# Mutations in a nanobody directed at an archaeal STAS/SEC14 domain-containing protein

A helical surface that mixes hydrocarbon, aromatic and charged side chains poses two problems for a binder, which must cover the nonpolar groups without stranding the polar ones away from water or hydrogen-bond partners. The target, an archaeal STAS/SEC14 domain-containing protein, presents such a site.

Target sequence: MKWVMHSNKKILYQDYTNLNGDKIAELIPIFTYLKLQYKEIDRLQLLNFTNSYGTKPALNALSEAARVTKHLYTKTAVLGMTGVKKILLNMLNRITSIGAKAFATEEKAKNWLIS

Starting nanobody (VHH): QVQLVESGGGLVQAGDSLRLSCAASGRTSSIKVMAWFRQAPGKEREFVAAIQMKTGTTYYADSVRGRFTISKDNAKNTVNLRMNSLKSEDTAIYYCAAMVYPSGSSGFSFDGEGYWGQGTQVTVSS

All structures and binding outcomes here are computational predictions, not measurements. Residues are numbered sequentially along each chain, without an antibody numbering scheme.

Initially, binder Val33 and Ala50 lie against target Ile30, while framework Phe37 and Phe47 meet target Tyr33 and Leu34, respectively. The binder's CDR2 loop spans target Glu26 to Leu34, and its CDR3 loop reaches target Thr32, Tyr33, Gln37 and Val68. All mutations are in the binder, and each variant is built from and compared with the working design, the best so far.

## 1. Tyr59 to Arg, Tyr101 to Phe

Per the model, this pair probably impairs recognition severely, and the starting design is kept. Binder Tyr59 hydrogen-bonds to the backbone of target Met1 and rests against target Ile30, Phe31 and Leu34, whereas binder Tyr101 has no stable contact. The variant cannot be placed reliably, plausibly because a charge replaces a ring on a nonpolar patch.

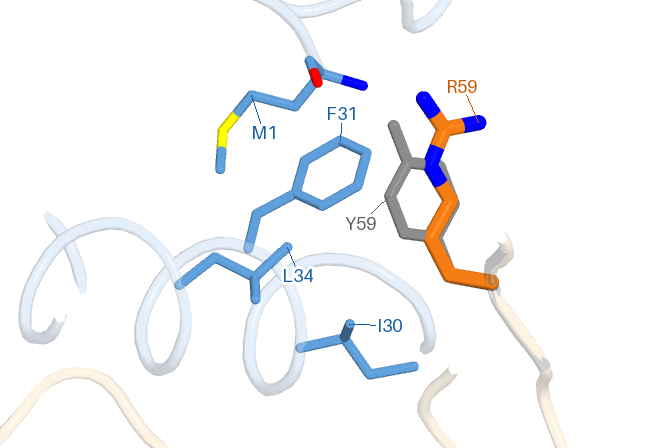
Tyr59 to Arg, overlaid on the earlier pose, with the old side chain gray, the new one orange and target Met1, Ile30, Phe31 and Leu34 blue. These views use one predicted model apiece and draw its polar contacts as dashes; a bond that most other predictions lack is treated as absent in the text.

## 2. Gly104 to Tyr, Ser105 to Arg

Once these CDR3 mutations are made, the predicted interaction is essentially preserved, and the working design stands. Neither original residue holds the target. Binder Tyr104 remains free and Arg105 only grazes target Glu64 and Arg67, suggesting that the added bulk falls mostly outside the interface.

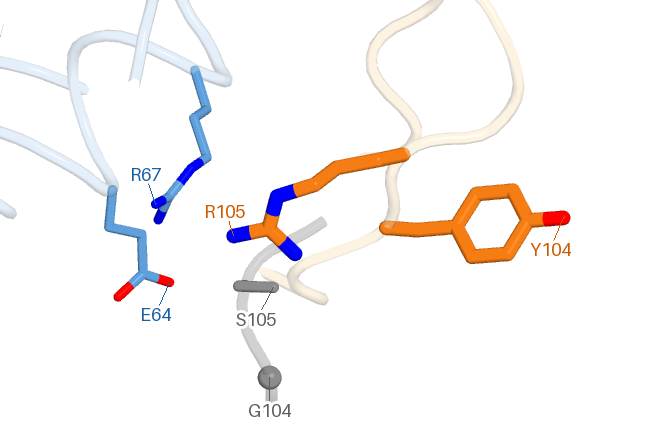
Ser105 to Arg and Gly104 to Tyr with target Glu64 and Arg67, the old binder overlaid on the new pose.

## 3. Met99 to Tyr, Gly104 to Ser

These mutations are predicted to be about neutral for binding and are not adopted. Binder Tyr99, in CDR3, meets target Tyr33 as methionine does, and Ser104 finds no partner. Binder Phe110 gains target Pro29, Thr32 and Glu64 while binder Phe108 releases target Thr32 and Val68, changes that may offset each other.

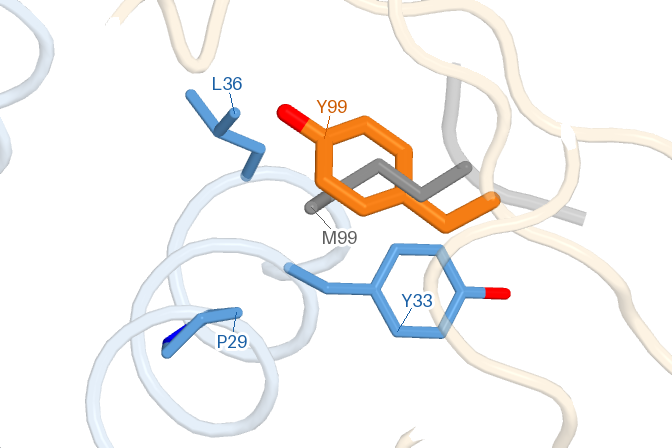
Met99 to Tyr with target Pro29, Tyr33 and Leu36.

## 4. Thr55 to Ser, Met99 to Trp

This variant is predicted to engage the target more strongly and becomes the working design. Binder Trp99 keeps target Tyr33 and extends to target Thr32 and Leu36, while Ser55 preserves the contact with target Glu26. The pose shifts, bringing binder Phe110 onto target Ile28, Pro29 and Thr32. The broad indole plausibly covers more of the helix than methionine, although its effect is not separated from that of Ser55.

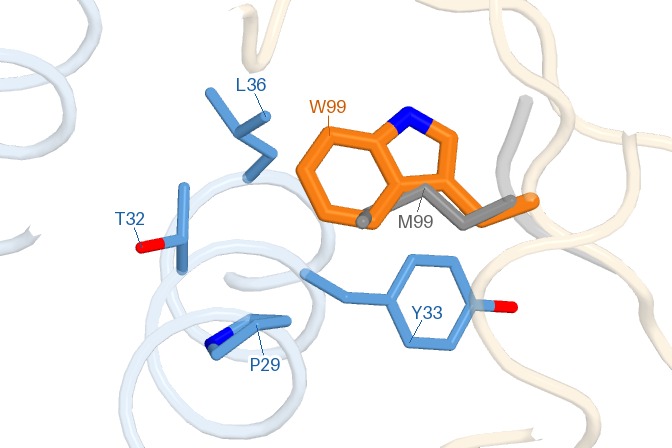
Met99 to Trp with target Pro29, Thr32, Tyr33 and Leu36.

## 5. Tyr101 to Arg, Asp111 to Ile, Gly112 to Tyr

According to the model, these CDR3 mutations probably impair recognition greatly, and they are discarded. Of the original residues, only Asp111 even brushes the target, at Val68, yet the variant has no dependable pose. The contacts do not explain the loss.

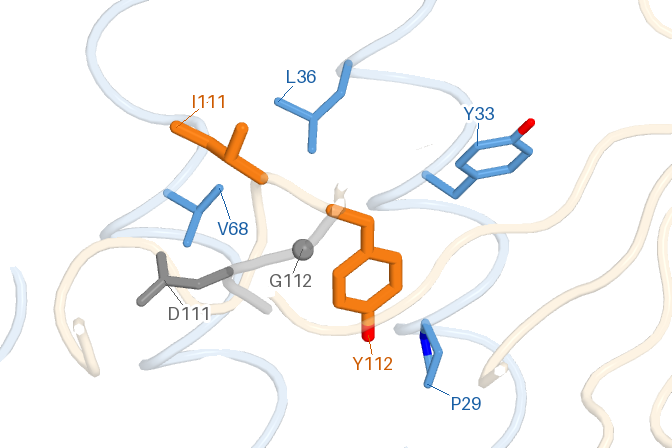
Asp111 to Ile and Gly112 to Tyr, overlaid on the earlier pose, with target Pro29, Tyr33, Leu36 and Val68.

## 6. Gln52 to Asn, Lys54 to Ser, Gly114 to Ser

With these mutations, the modelled interaction is undermined, and the working design stands. Binder residue 52, in CDR2, trades packing against target Pro29 and Ile30 for a hydrogen bond to target Glu26. Binder residue 54 stays free, and Ser114 reaches target Tyr33. The nanobody shifts, separating its Val33 from target Pro29 and Tyr33 and its Phe47 from target Leu34; these losses may outweigh the gains.

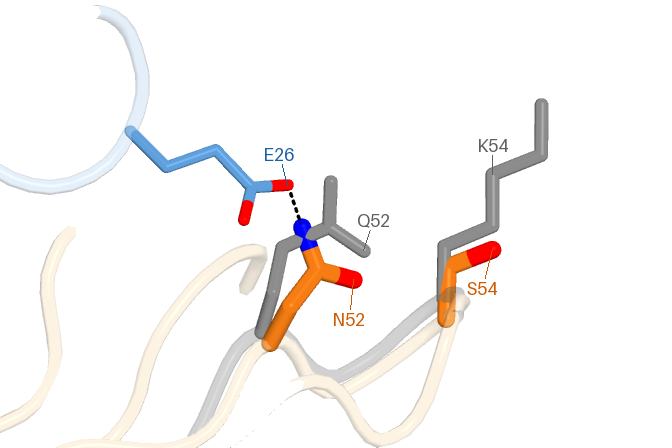
Gln52 to Asn and Lys54 to Ser with target Glu26, the old binder overlaid on the new pose.

## 7. Tyr59 to Met, Trp99 to Ile

This pair is predicted to be highly detrimental to binding and is dropped. It removes the rings covering target Ile30, Phe31 and Leu34 and target Thr32, Tyr33 and Leu36, and no reliable complex emerges. Both replacements are nonpolar, so hydrophobicity alone appears insufficient at one or both positions.

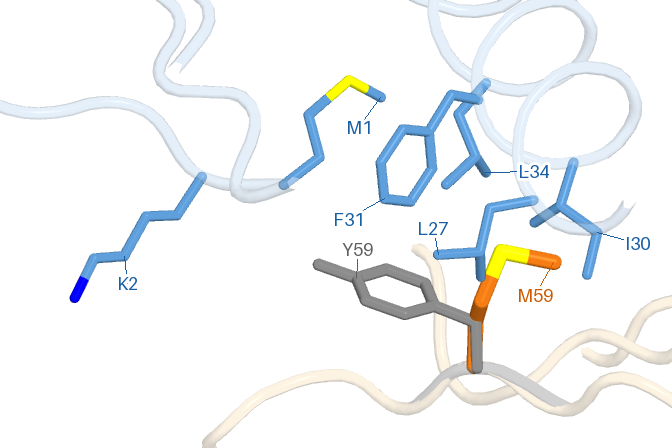
Tyr59 to Met, overlaid on the earlier pose, with target Met1, Ile30, Phe31 and Leu34.

## 8. Thr57 to Ser, Phe108 to Tyr

This variant is expected to engage the target less strongly and is set aside. Binder Ser57 keeps the hydrogen bond to target Glu26 but, lacking threonine's methyl group, loses packing against target Glu26 and Leu27. Binder Tyr108 retains target Ala61 and adds target Pro29. Binder Val33 again leaves target Pro29 and Tyr33, which may contribute to the decline.

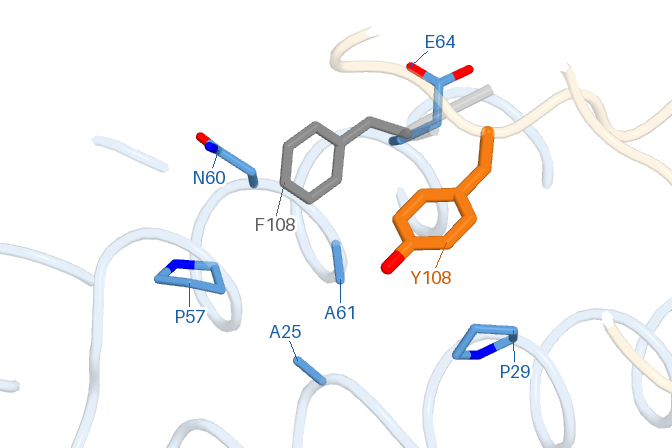
Phe108 to Tyr with target Ala25, Pro29, Ala61 and Glu64.

## 9. Gln52 to Asn, Thr57 to Ser

Per the model, this pair probably enhances recognition, and it is carried forward. Binder Asn52 gives up target Pro29, keeps target Ile30 and hydrogen-bonds to the backbone of target Glu26. Binder Ser57 now bonds to target Lys23 as well as Glu26. Each mutation appeared earlier in a less favorable variant, so the benefit of this polar network seems to depend on context.

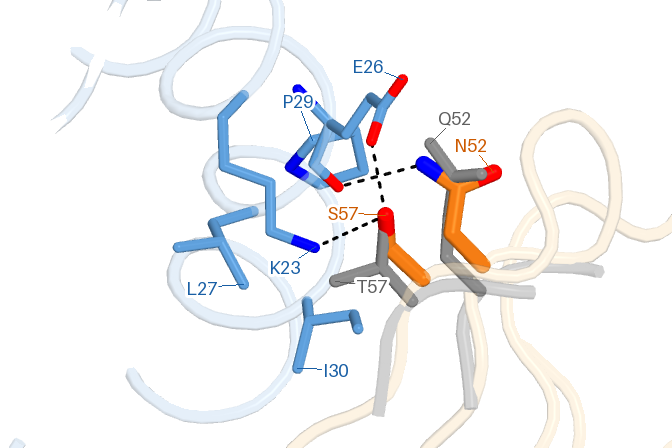
Thr57 to Ser and Gln52 to Asn with target Lys23, Glu26, Leu27, Pro29 and Ile30.

## 10. Phe110 to Tyr, Glu113 to Ser

After these mutations, the computed interaction is roughly preserved, and the working design is unchanged. Binder Phe110 contacts target Ile28, Pro29, Thr32, Ala61, Glu64, Ala65 and Val68, of which tyrosine keeps only Val68. Binder Asp111 loses its salt bridge to target Arg67, and binder residue 113 remains unengaged. The contacts do not explain why these losses cost so little.

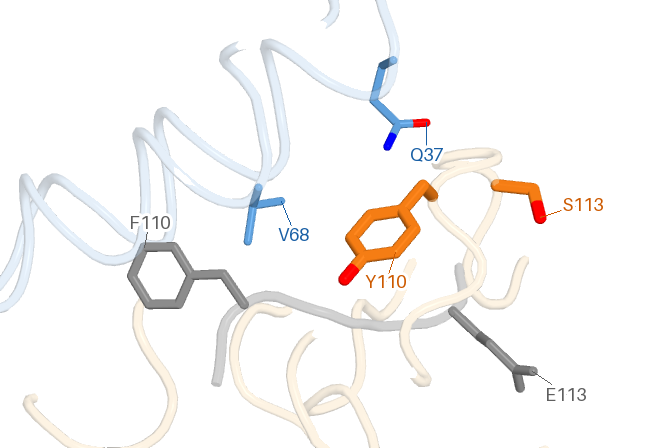
Phe110 to Tyr and Glu113 to Ser with target Gln37 and Val68, the old binder overlaid on the new pose.

## 11. Asn52 to Ser, Ser57 to Thr, Tyr59 to Arg

Together, these CDR2 mutations are predicted to be very detrimental to binding, and none is kept. The original residues hydrogen-bond to target Met1, Lys23 and Glu26, and the variant has no trustworthy placement. Loss of binder Tyr59, shared with variant 1, is a likely contributor.

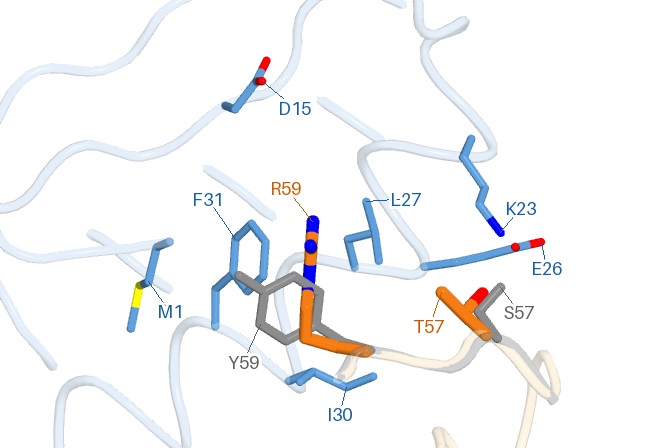
Tyr59 to Arg and Ser57 to Thr, overlaid on the earlier pose, with target Met1, Lys23, Glu26, Ile30 and Phe31.

## 12. Ser55 to Asn, Trp99 to Met, Phe108 to Asn

This variant is modelled to engage the target far less strongly and is discarded. Binder Asn55 hydrogen-bonds to target Glu26, and Asn108 meets target Ala61. Binder Met99 touches target Ile30 and Tyr33 but lacks tryptophan's reach to target Pro29, Thr32 and Leu36. The pose shifts, and binder Phe37 and Phe47 lose target Tyr33 and Leu34, consistent with the indole helping to seat the nanobody.

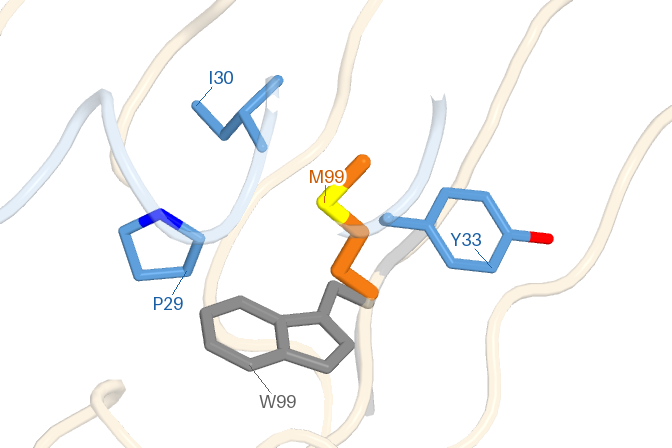
Trp99 to Met with target Pro29, Ile30 and Tyr33, the old binder overlaid on the new pose.

## 13. Tyr59 to Arg, Phe108 to Ala, Phe110 to Leu

In the model, this combination probably impairs recognition severely, and the working design stands. In a shifted pose, binder Arg59 lies along target Leu27, Ile30 and Phe31 but no longer bonds to target Met1. Binder Ala108 is disengaged, and Leu110 exchanges broad packing for target His71 alone. Arginine thus seems a poor substitute for tyrosine, although the other mutations may share responsibility.

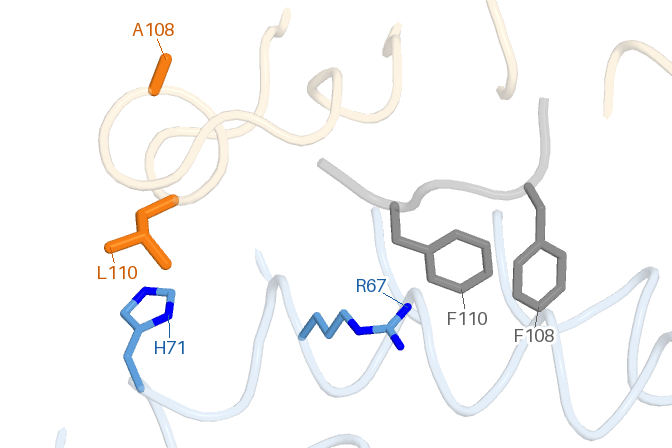
Phe110 to Leu and Phe108 to Ala with target Arg67 and His71, the old binder overlaid on the new pose.

## 14. Ser57 to Thr, Phe110 to Tyr, Asp111 to Gly

Once these mutations are made, the predicted interaction is strengthened, giving a new working design. Binder Thr57 loses the hydrogen bond to target Lys23, keeps that to Glu26, and packs against both and target Leu27. Binder Tyr110 moves to target His71, and Gly111 forfeits the salt bridge to target Arg67. Restored methyl packing or a more flexible CDR3 could account for the gain.

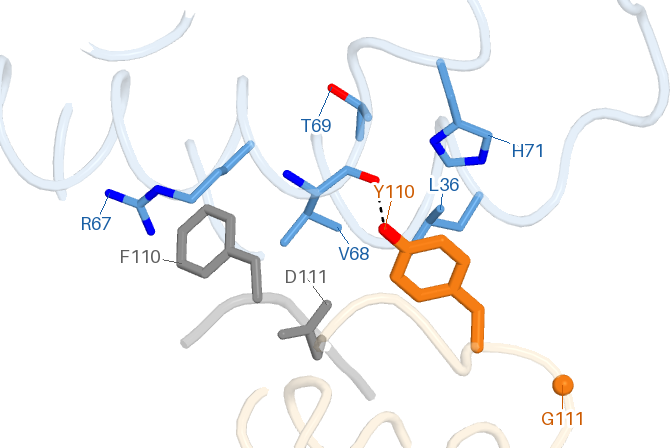
Phe110 to Tyr and Asp111 to Gly with target Leu36, Arg67, Val68 and His71, the old binder overlaid on the new pose.

## 15. Asn52 to Pro, Tyr59 to Glu

This pair is predicted to be strongly detrimental to binding and is not retained. No credible pose is found. Proline cannot reproduce asparagine's hydrogen bond to the backbone of target Glu26, and glutamate would bring charge to target Ile30, Phe31 and Leu34. Either could be responsible.

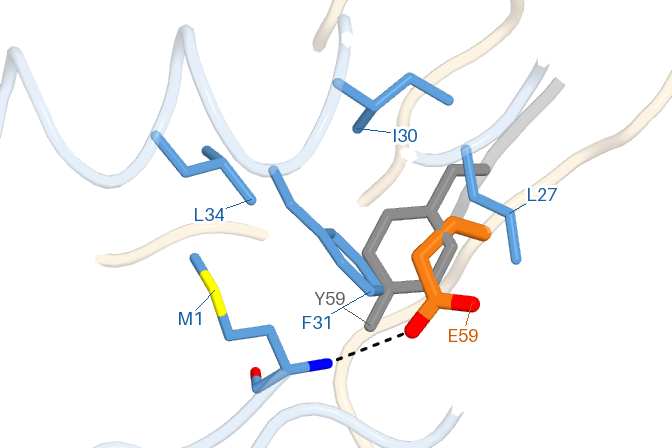
Tyr59 to Glu with target Met1, Leu27, Ile30, Phe31 and Leu34.

## 16. Ser29 to Phe, Tyr101 to Arg, Pro102 to Thr

This variant is expected to engage the target about as strongly as the working design, which is kept. These CDR1 and CDR3 positions make no persistent contact before or after mutation. Tolerance of binder Arg101 here hints that the loss in variant 5 arises from Ile111 or Tyr112, although the backgrounds differ.

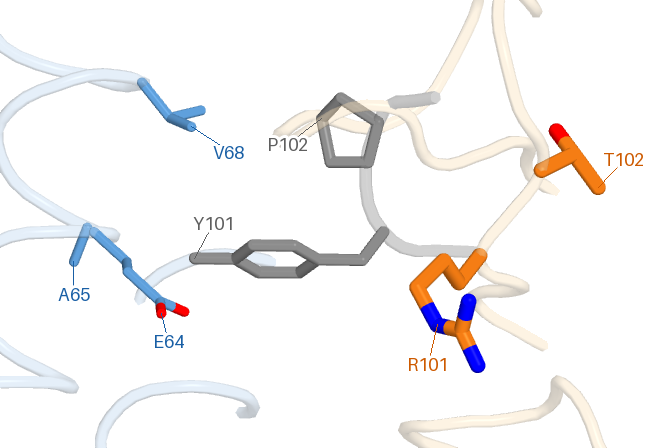
Tyr101 to Arg and Pro102 to Thr with target Glu64, Ala65 and Val68.

## The resulting design and the target's preferences

Variant 14 is the best overall, with a confidently modelled interface and much better predicted binding than the start. It carries Gln52 to Asn, Thr55 to Ser, Met99 to Trp, Phe110 to Tyr and Asp111 to Gly.

Final sequence: QVQLVESGGGLVQAGDSLRLSCAASGRTSSIKVMAWFRQAPGKEREFVAAINMKSGTTYYADSVRGRFTISKDNAKNTVNLRMNSLKSEDTAIYYCAAWVYPSGSSGFSYGGEGYWGQGTQVTVSS

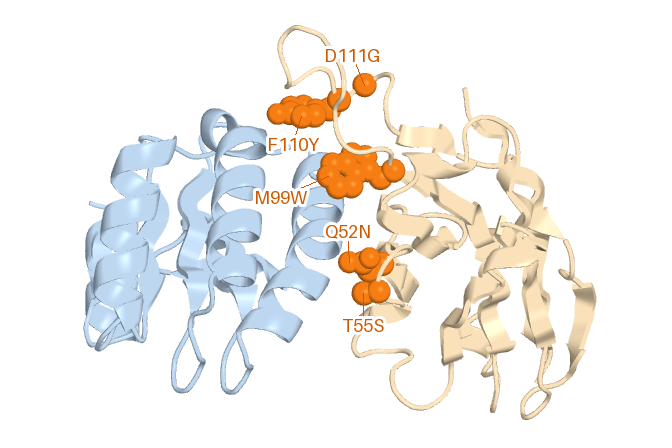
The whole final complex, with the target pale blue, the binder pale orange and side chains that differ from the start as orange spheres.

The predictions favor aromatic coverage of the target helix from Pro29 to Leu36. Binder Tyr59 combines ring packing with a hydrogen bond to the target backbone, and Trp99 spans target Pro29, Thr32, Tyr33 and Leu36, supported by nonpolar binder Val33, Phe37, Phe47 and Ala50. Around target Glu26, they favor compact polar side chains, namely binder Asn52, Ser55 and Thr57. Binder Phe108 and Tyr110 reach target Val68 and His71, but their changing contacts are a poor guide to outcome.

The predictions disfavor replacing binder Tyr59 with Arg, Met or Glu, shrinking Trp99, and combinations that pull Val33 from the helix, although no mutation is tested alone. Added bulk at binder positions with little target contact, such as 29, 104 and 105, brings no predicted benefit.